The target is an ArnR1-like winged helix-turn-helix domain-containing protein, or possibly one domain of it. The site is a largely helical surface where aliphatic and aromatic side chains sit beside a short loop and several polar residues. The binder is a 118-residue nanobody, numbered sequentially along its chain rather than by an antibody scheme. All structures and binding outcomes here are computed, not measured.

Target sequence: MAEYRTHMKIIGDILSTTRDDLQDEDGATVTYLIRKANVSHSRISRILKTLVSQGLLEQVDSQGSNKYKISPTGREFLQAYYKFTSFADNFGLNI

Starting nanobody: QVQLQESGGGLVQAGGSLRLSCAASGYPIIFSRMGWYRQAPGKEREFVAAISIAGITNYADSVKGRFTISRDNAKNTVYLQMNSLKPEDTAVYYCAASGLLSEDFDYWGQGTQVTVSS

The predicted pose of the binder on its target:
Amino acid sequence: MAEYRTHMKIIGDILSTTRDDLQDEDGATVTYLIRKANVSHSRISRILKTLVSQGLLEQVDSQGSNKYKISPTGREFLQAYYKFTSFADNFGLNI
Amino acid sequence: QVQLQESGGGLVQAGGSLRLSCAASGYPIIFSRMGWYRQAPGKEREFVAAISIAGITNYADSVKGRFTISRDNAKNTVYLQMNSLKPEDTAVYYCAASGLLSEDFDYWGQGTQVTVSS
């Protein structure tokens, strides 16, 4: 069985959104990320907690609103992700 | 799949130092948090140290100030520097890696023996 998107693809979409498609300079809210990354509220909450705890996202409290922006390590992670998936795509592997 | 191979174990006198290495293959460790566990004969495997993807470290109370975990993503390797070793540090040391952002350590090495003599 396979999901429509792999878990790795969903993580990449969240990180790239916090890199490229920011709501503003302070980062993106959960509501914005749900919409842009097309991930349910319950699923994204767990993913965001993990990404922050691993140091890939920075959580910023902006006037009572939690916002998320990609960290320097998150950018490195995303760069490695693109290189890794580009390699797999060249061999017809879906990861 | 991720394959983990520990090295650097051996016999050392109390007060001495050892540096363990764990070489990973089949998967870039930048995608994983890494850790070290140990198991003495007749005891349960216990947590020693962990390092997040961003390099945030966490240690068991029994090793704080004496052991240091580090990672080198370019070499796909994680290290455990063990200083001020005590006889109670004698154990088989296991390297562990999480799956992609998993809450658990999903992959384990075969272990390397560390023996600390008095």
């Amino acid at each position: 069985m396979a999901e429509y998107r792999t878990h790795m693809k969903i993580i990449g979409d969240i990180l790239s959104t916090t890199r490229d498609d920011l709501q503003d300079e302070d980062g993106a809210t959960v509501t914005y990320l749900i919409r842009k990354a097309n991930v349910s509220h319950s699923r994204i909450s767990r993913i965001l907690k993990t990404l922050v705890s691993q140091g890939l996202l920075e959580q910023v409290d902006s006037q009572g609103s939690n916002k998320y922006k990609i960290s320097p390590t998150g950018r490195e992670f995303l760069q490695a992700y693109y290189k890794f998936t580009s390699f797999a795509d060249n061999f017809g592997l879906n990861i | 799949q991720v394959q983990l191979q520990e090295s650097g174990g051996g016999l050392v006198q109390a007060g001495g130092s050892l540096r363990l290495s764990c070489a990973a293959s089949g998967y870039p460790i930048i995608f994983s948090r890494m850790g070290w566990y140990r198991q003495a004969p007749g005891k349960e495997r216990e947590f020693v140290a962990a390092i997040s993807i961003a390099g945030i470290t966490n240690y068991a109370d029994s090793v704080k100030g004496r052991f240091t975990i580090s990672r080198d993503n370019a070499k796909n390797t994680v290290y455990l520097q063990m200083n001020s070793l005590k006889p109670e540090d004698t154990a088989v040391y296991y390297c562990a890696a999480s799956g992609l952002l998993s809450e658990d350590f999903d992959y384990w090495g075969q272990g390397t023996q560390v023996t600390v003599s008095s």

Each step alters the reference, the best design so far, which is initially the starting nanobody. Substitutions are always in the binder.

The first step is I to S at position 53, in CDR2. The isoleucine lies against the target's Q54, L56 and F77, and its backbone hydrogen-bonds to Q54. The variant looks like a worse binder than the reference in the prediction, with no reliable placement on the target. Serine is probably too small and polar to cover L56 and F77.

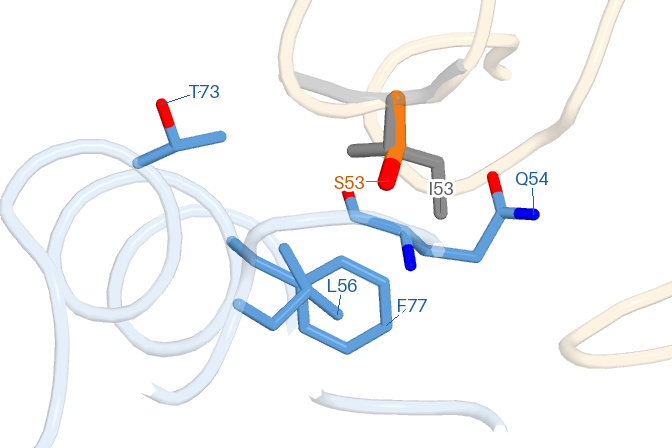
I to S at position 53, overlaid on the reference pose near Q54, L56 and F77, with the old side chain gray, the new one orange and target residues blue. Dashes in these pictures mark polar contacts in a single prediction; only those that persist from model to model count as bonds in the text.

Next come F to I at position 31 and I to V at position 53. The CDR1 phenylalanine reaches the target's M8, F77, A80, Y81 and F84, while the isoleucine meets Q54, L56 and F77. The predicted consequence is weakened binding, and the pose is uncertain. Both substitutions shrink nonpolar side chains and may leave gaps, though their effects cannot be separated.

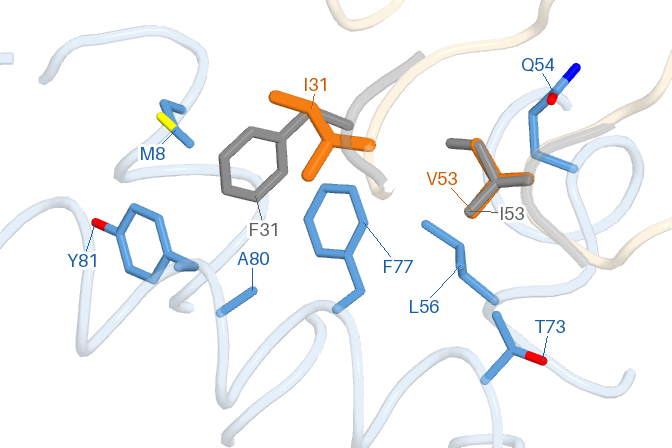
F to I at position 31 and I to V at position 53, overlaid on the reference pose near M8, L56, F77 and Y81.

In CDR3, L to F at position 101 replaces a leucine nestled against the target's I11, T50 and L51. This makes for a worse predicted binder, with no dependable pose. A rigid ring may fit poorly where a branched chain sat.

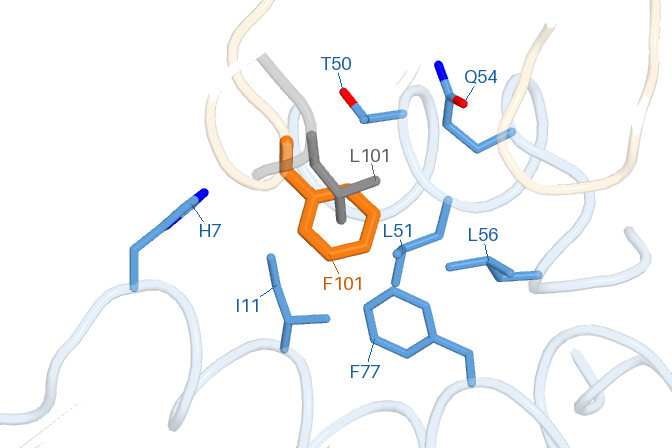
L to F at position 101, with the target's I11, T50 and L51.

The next step combines R to Y at position 33, A to Y at position 54 and E to W at position 103. The arginine touches the target's Q54, and the glutamate has no stable partner. The alanine rests on G55 and T73 and shares a backbone hydrogen bond with Q54. The model expects binding to fall and cannot place the variant confidently. Crowding at the alanine's close approach is one possible cause.

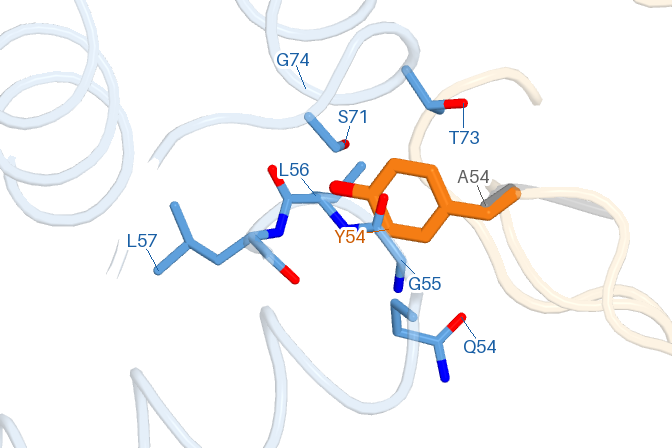
A to Y at position 54, overlaid on the reference pose near the target's Q54, G55 and T73.

I to Y at position 30 alters a residue lying against the target's E76 and F77. The modelled complex seems more loosely bound, and its geometry is unsettled. A large aromatic may be hard to accommodate against this helix.

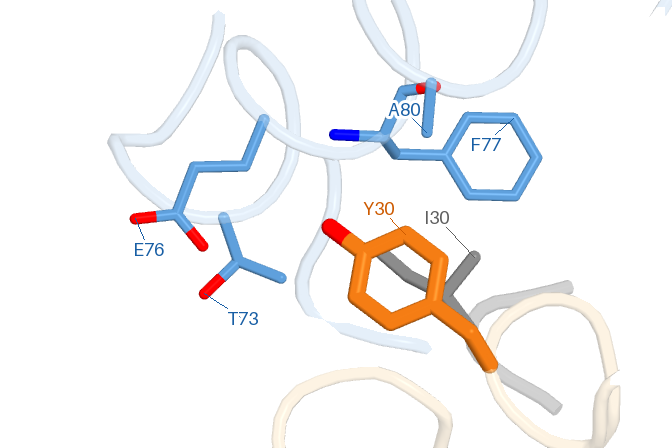
I to Y at position 30, with the target's E76, F77 and A80.

Now S to I at position 52, I to Y at position 53 and L to T at position 100 arrive together. The serine touches the target's Q54, the isoleucine Q54, L56 and F77, and the leucine H7, M8, I11 and F77. The variant looks like a worse predicted binder and lacks a trustworthy pose. Added bulk in CDR2 or added polarity in CDR3 could be responsible.

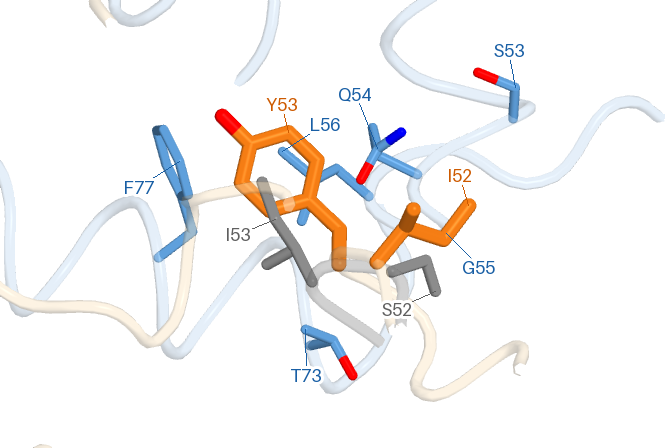
I to Y at position 53 and S to I at position 52, overlaid on the reference pose near Q54, L56 and F77.

L to T at position 101 revisits the leucine beside the target's I11, T50 and L51. The computed consequence is weakened binding, again without a clear pose. Given the phenylalanine result, this spot seems to need leucine's shape as well as its hydrophobicity.

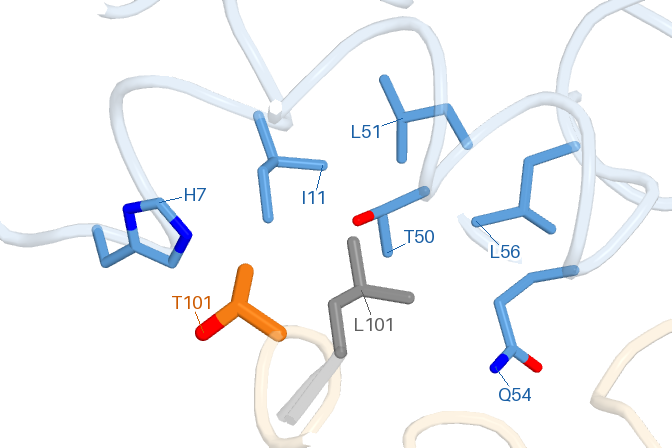
L to T at position 101, with the target's I11, T50 and L51.

The following step pairs S to T at position 52 with D to E at position 104. The serine touches the target's Q54, and the aspartate makes no lasting contact. The pair makes for a better predicted binder and enters the reference. Threonine still meets Q54 and glutamate remains unengaged, so the contacts do not explain the gain.

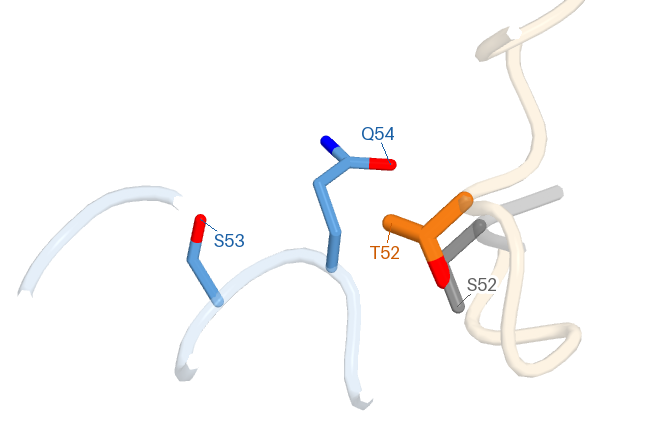
S to T at position 52, with the target's S53 and Q54.

Next are I to S at position 56, S to A at position 98 and E to D at position 103. Only the isoleucine reaches the target, grazing S53. The model expects binding to rise, and all three are carried forward. Positions 56 and 98 make no persistent contact, but the aspartate forms a salt bridge with the target's R46. That pairing may help, although it is not tested alone.

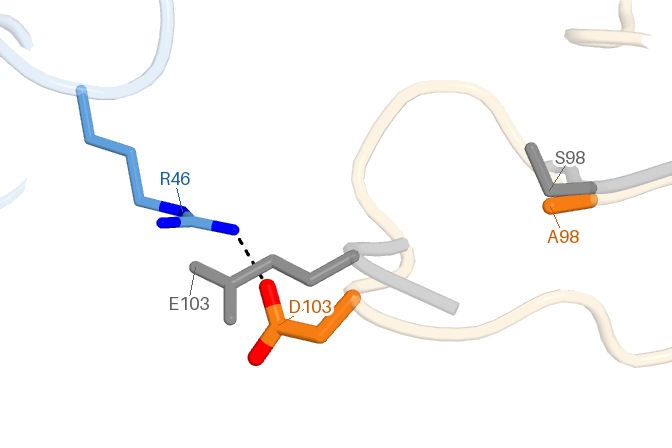
E to D at position 103 and S to A at position 98, with the target's R46.

P to F at position 28 accompanies F to L at position 31. The proline rests on the target's F84, and the phenylalanine spans M8, F77, A80, Y81 and F84. The modelled complex seems far more loosely bound. The new phenylalanine meets A80 and F84, and the binder's I53 regains contact with Q54, but the leucine misses M8. Losing the ring's reach, or proline's constraint on the loop, may outweigh those additions.

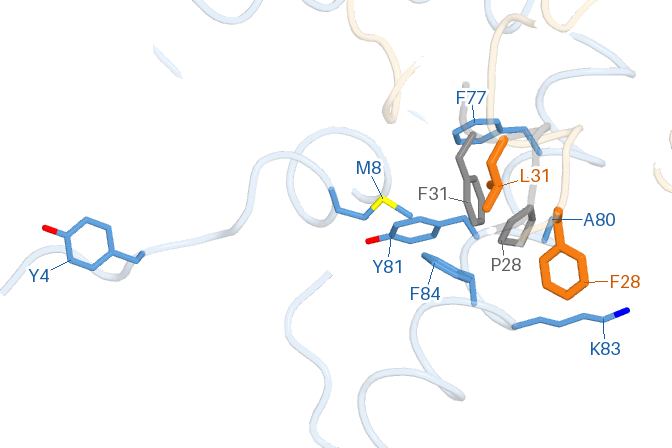
F to L at position 31 and P to F at position 28, with the target's M8, F77, A80 and F84.

Then come I to A at position 30, T to S at position 52 and A to S at position 54. The old residues contact the target's E76 and F77, its Q54, and its Q54–G55 stretch and T73, respectively. The variant looks like a much worse predicted binder, with no convincing pose. Trimming nonpolar surface while adding a hydroxyl beside the target loop could explain this.

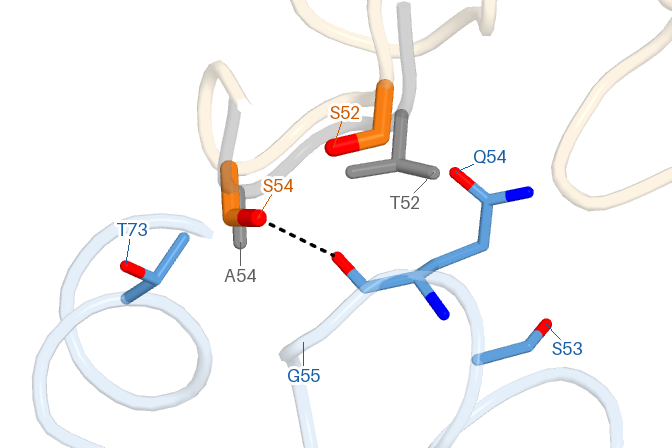
A to S at position 54 and T to S at position 52, with the target's Q54, G55 and T73.

G to I at position 99 joins L to R at position 101. The glycine has no regular partner, while the leucine now lies against the target's H7, I11, I47 and T50. The predicted consequence is greatly weakened binding, with placement uncertain. Burying a charge is likely costly, and replacing glycine may strain CDR3.

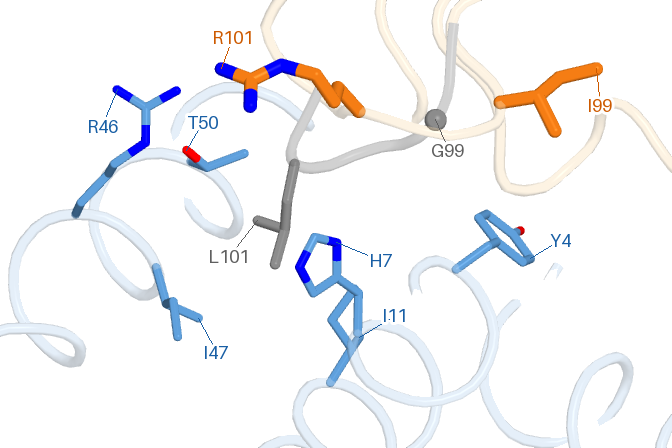
L to R at position 101 and G to I at position 99, overlaid on the reference pose near H7, I11, I47 and T50.

S to L at position 32 changes a CDR1 residue with no consistent target contact. It makes for a better predicted binder and joins the reference. The leucine also stays off the target, but the binder's Y27 now meets F84 and its I30 meets A80. The substitution probably acts indirectly, by adjusting how the loop sits.

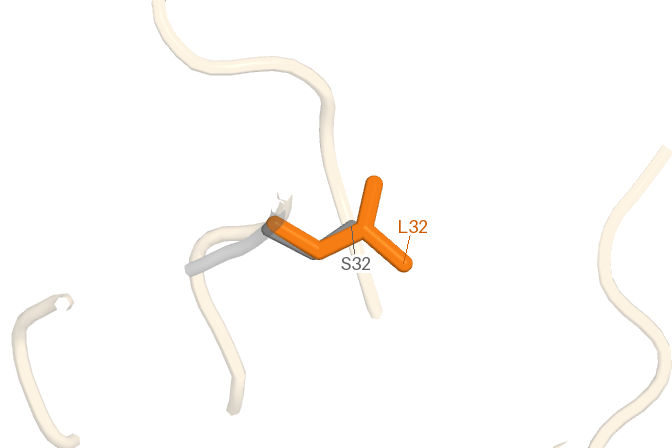
S to L at position 32, with no target residue near enough to draw.

The next step is I to L at position 53 with L to V at position 100. In this reference the isoleucine covers the target's L56 and F77, and the leucine touches I11, Q54 and F77. The model expects binding to rise, so both are kept. The binder's L53 retains the backbone hydrogen bond and adds packing against Q54, while V100 meets I11 and L56. The two may share this nonpolar patch more comfortably.

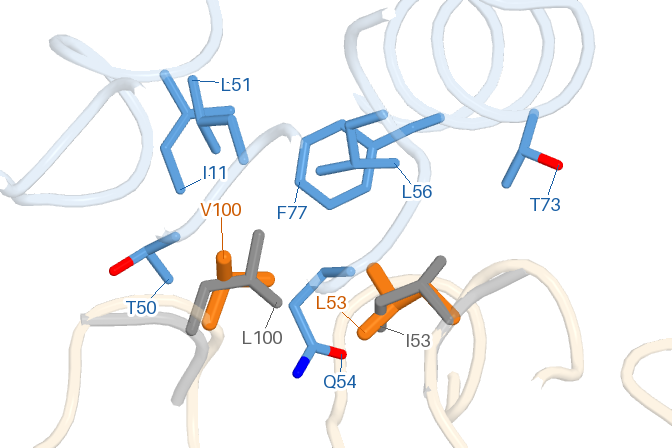
L to V at position 100 and I to L at position 53, with the target's I11, Q54, L56 and F77.

Y to E at position 27 comes with L to A at position 101. The tyrosine touches the target's F84, and the leucine H7, I11, I47 and T50. The modelled complex seems more loosely bound. The binder adopts a different pose, with the glutamate unengaged and the alanine against H41 and S45, its backbone hydrogen-bonded to H41. Removing hydrophobic anchors from both loops plausibly releases the original arrangement.

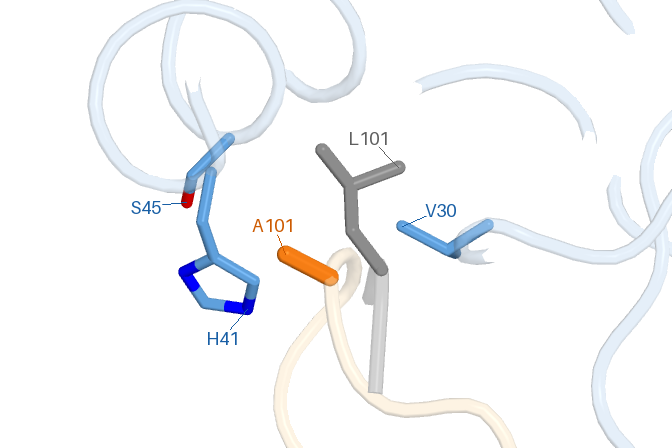
L to A at position 101, with the old binder overlaid on the new pose near the target's H41 and S45.

Now I to W at position 30 is paired with T to N at position 52, replacing residues that touch the target's A80 and Q54, respectively. The variant looks like a far worse predicted binder. Tryptophan meets E76 and F77, asparagine touches Q54 and hydrogen-bonds to the target's S53 backbone, and the binder's V100 reaches Q54. However, L53 loses its backbone hydrogen bond to Q54, suggesting that the larger side chains displace CDR2.

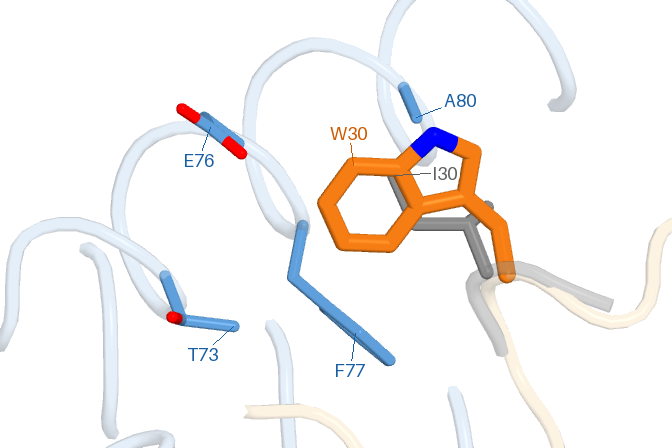
I to W at position 30, with the target's E76, F77 and A80.

Another step combines R to W at position 33, T to P at position 52 and L to Y at position 101. The first two residues flank the target's Q54, and the leucine meets H7, I11, I47 and T50. The computed consequence is sharply weakened binding, without a credible pose. The tyrosine recalls the earlier phenylalanine at 101, though tryptophan's bulk or proline's rigidity could also matter.

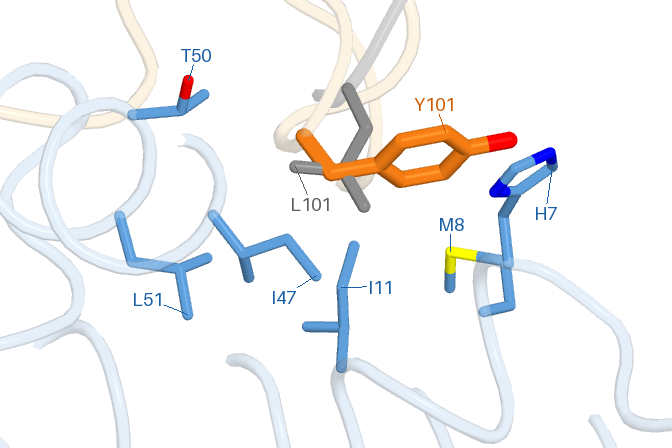
L to Y at position 101, with the target's H7, I11, I47 and T50.

R to T at position 33 shortens a side chain lying against the target's Q54. This makes for a worse predicted binder. Threonine hydrogen-bonds to Q54, but the binder's L53 no longer packs against that residue. The new bond apparently does not repay the lost packing.

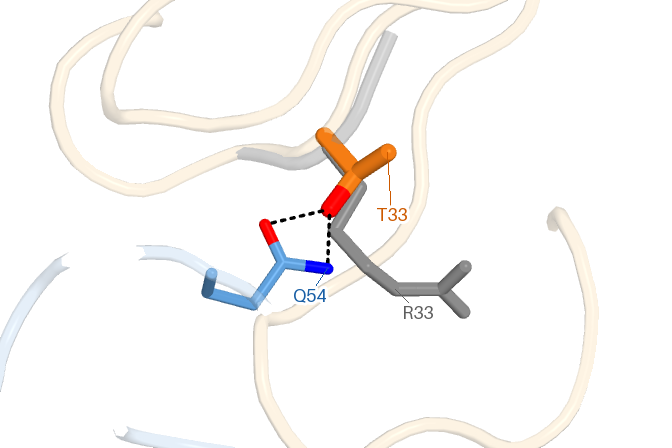
R to T at position 33, with the target's Q54.

The best design overall is the reference carrying L32, T52, L53, S56, A98, V100, D103 and E104. It is predicted to bind far better than the starting nanobody, with a confidently modelled interface.

Final nanobody: QVQLQESGGGLVQAGGSLRLSCAASGYPIIFLRMGWYRQAPGKEREFVAAITLAGSTNYADSVKGRFTISRDNAKNTVYLQMNSLKPEDTAVYYCAAAGVLSDEFDYWGQGTQVTVSS

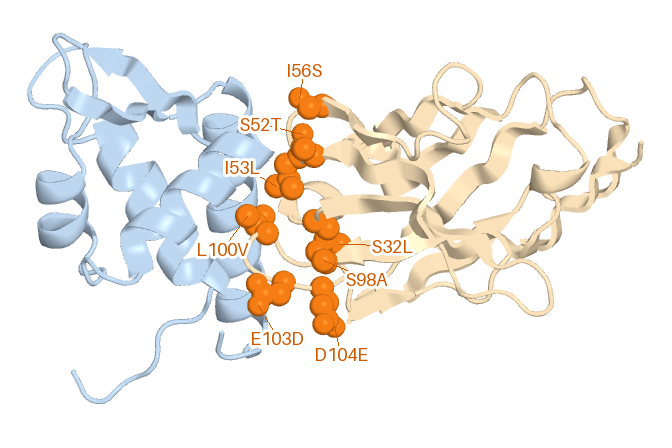
The final complex, with the target pale blue, the binder pale orange and side chains that differ from the start as orange spheres.

The predictions favor a binder that covers the target's nonpolar surface with closely fitted side chains. In CDR1, they favor F31 across the target's M8, F77, A80, Y81 and F84, supported by Y27 and P28 on F84, an aliphatic residue at 30 and leucine at 32. In CDR2, L53 covers L56 and F77, and both it and the small A54 make backbone hydrogen bonds to the target's Q54, which the binder's R33 and T52 flank. In CDR3, V100 and L101 cover the target's I11 and its neighbors. An aspartate at 103 may help, but its salt bridge is not among the final contacts.

The predictions disfavor aromatics at position 30, serine at 53, threonine at 33 and every replacement tried for L101. Variants that shrink F31 or enlarge A54 also fare worse, though always alongside other substitutions. Here, a new hydrogen bond is not expected to compensate for disturbed packing.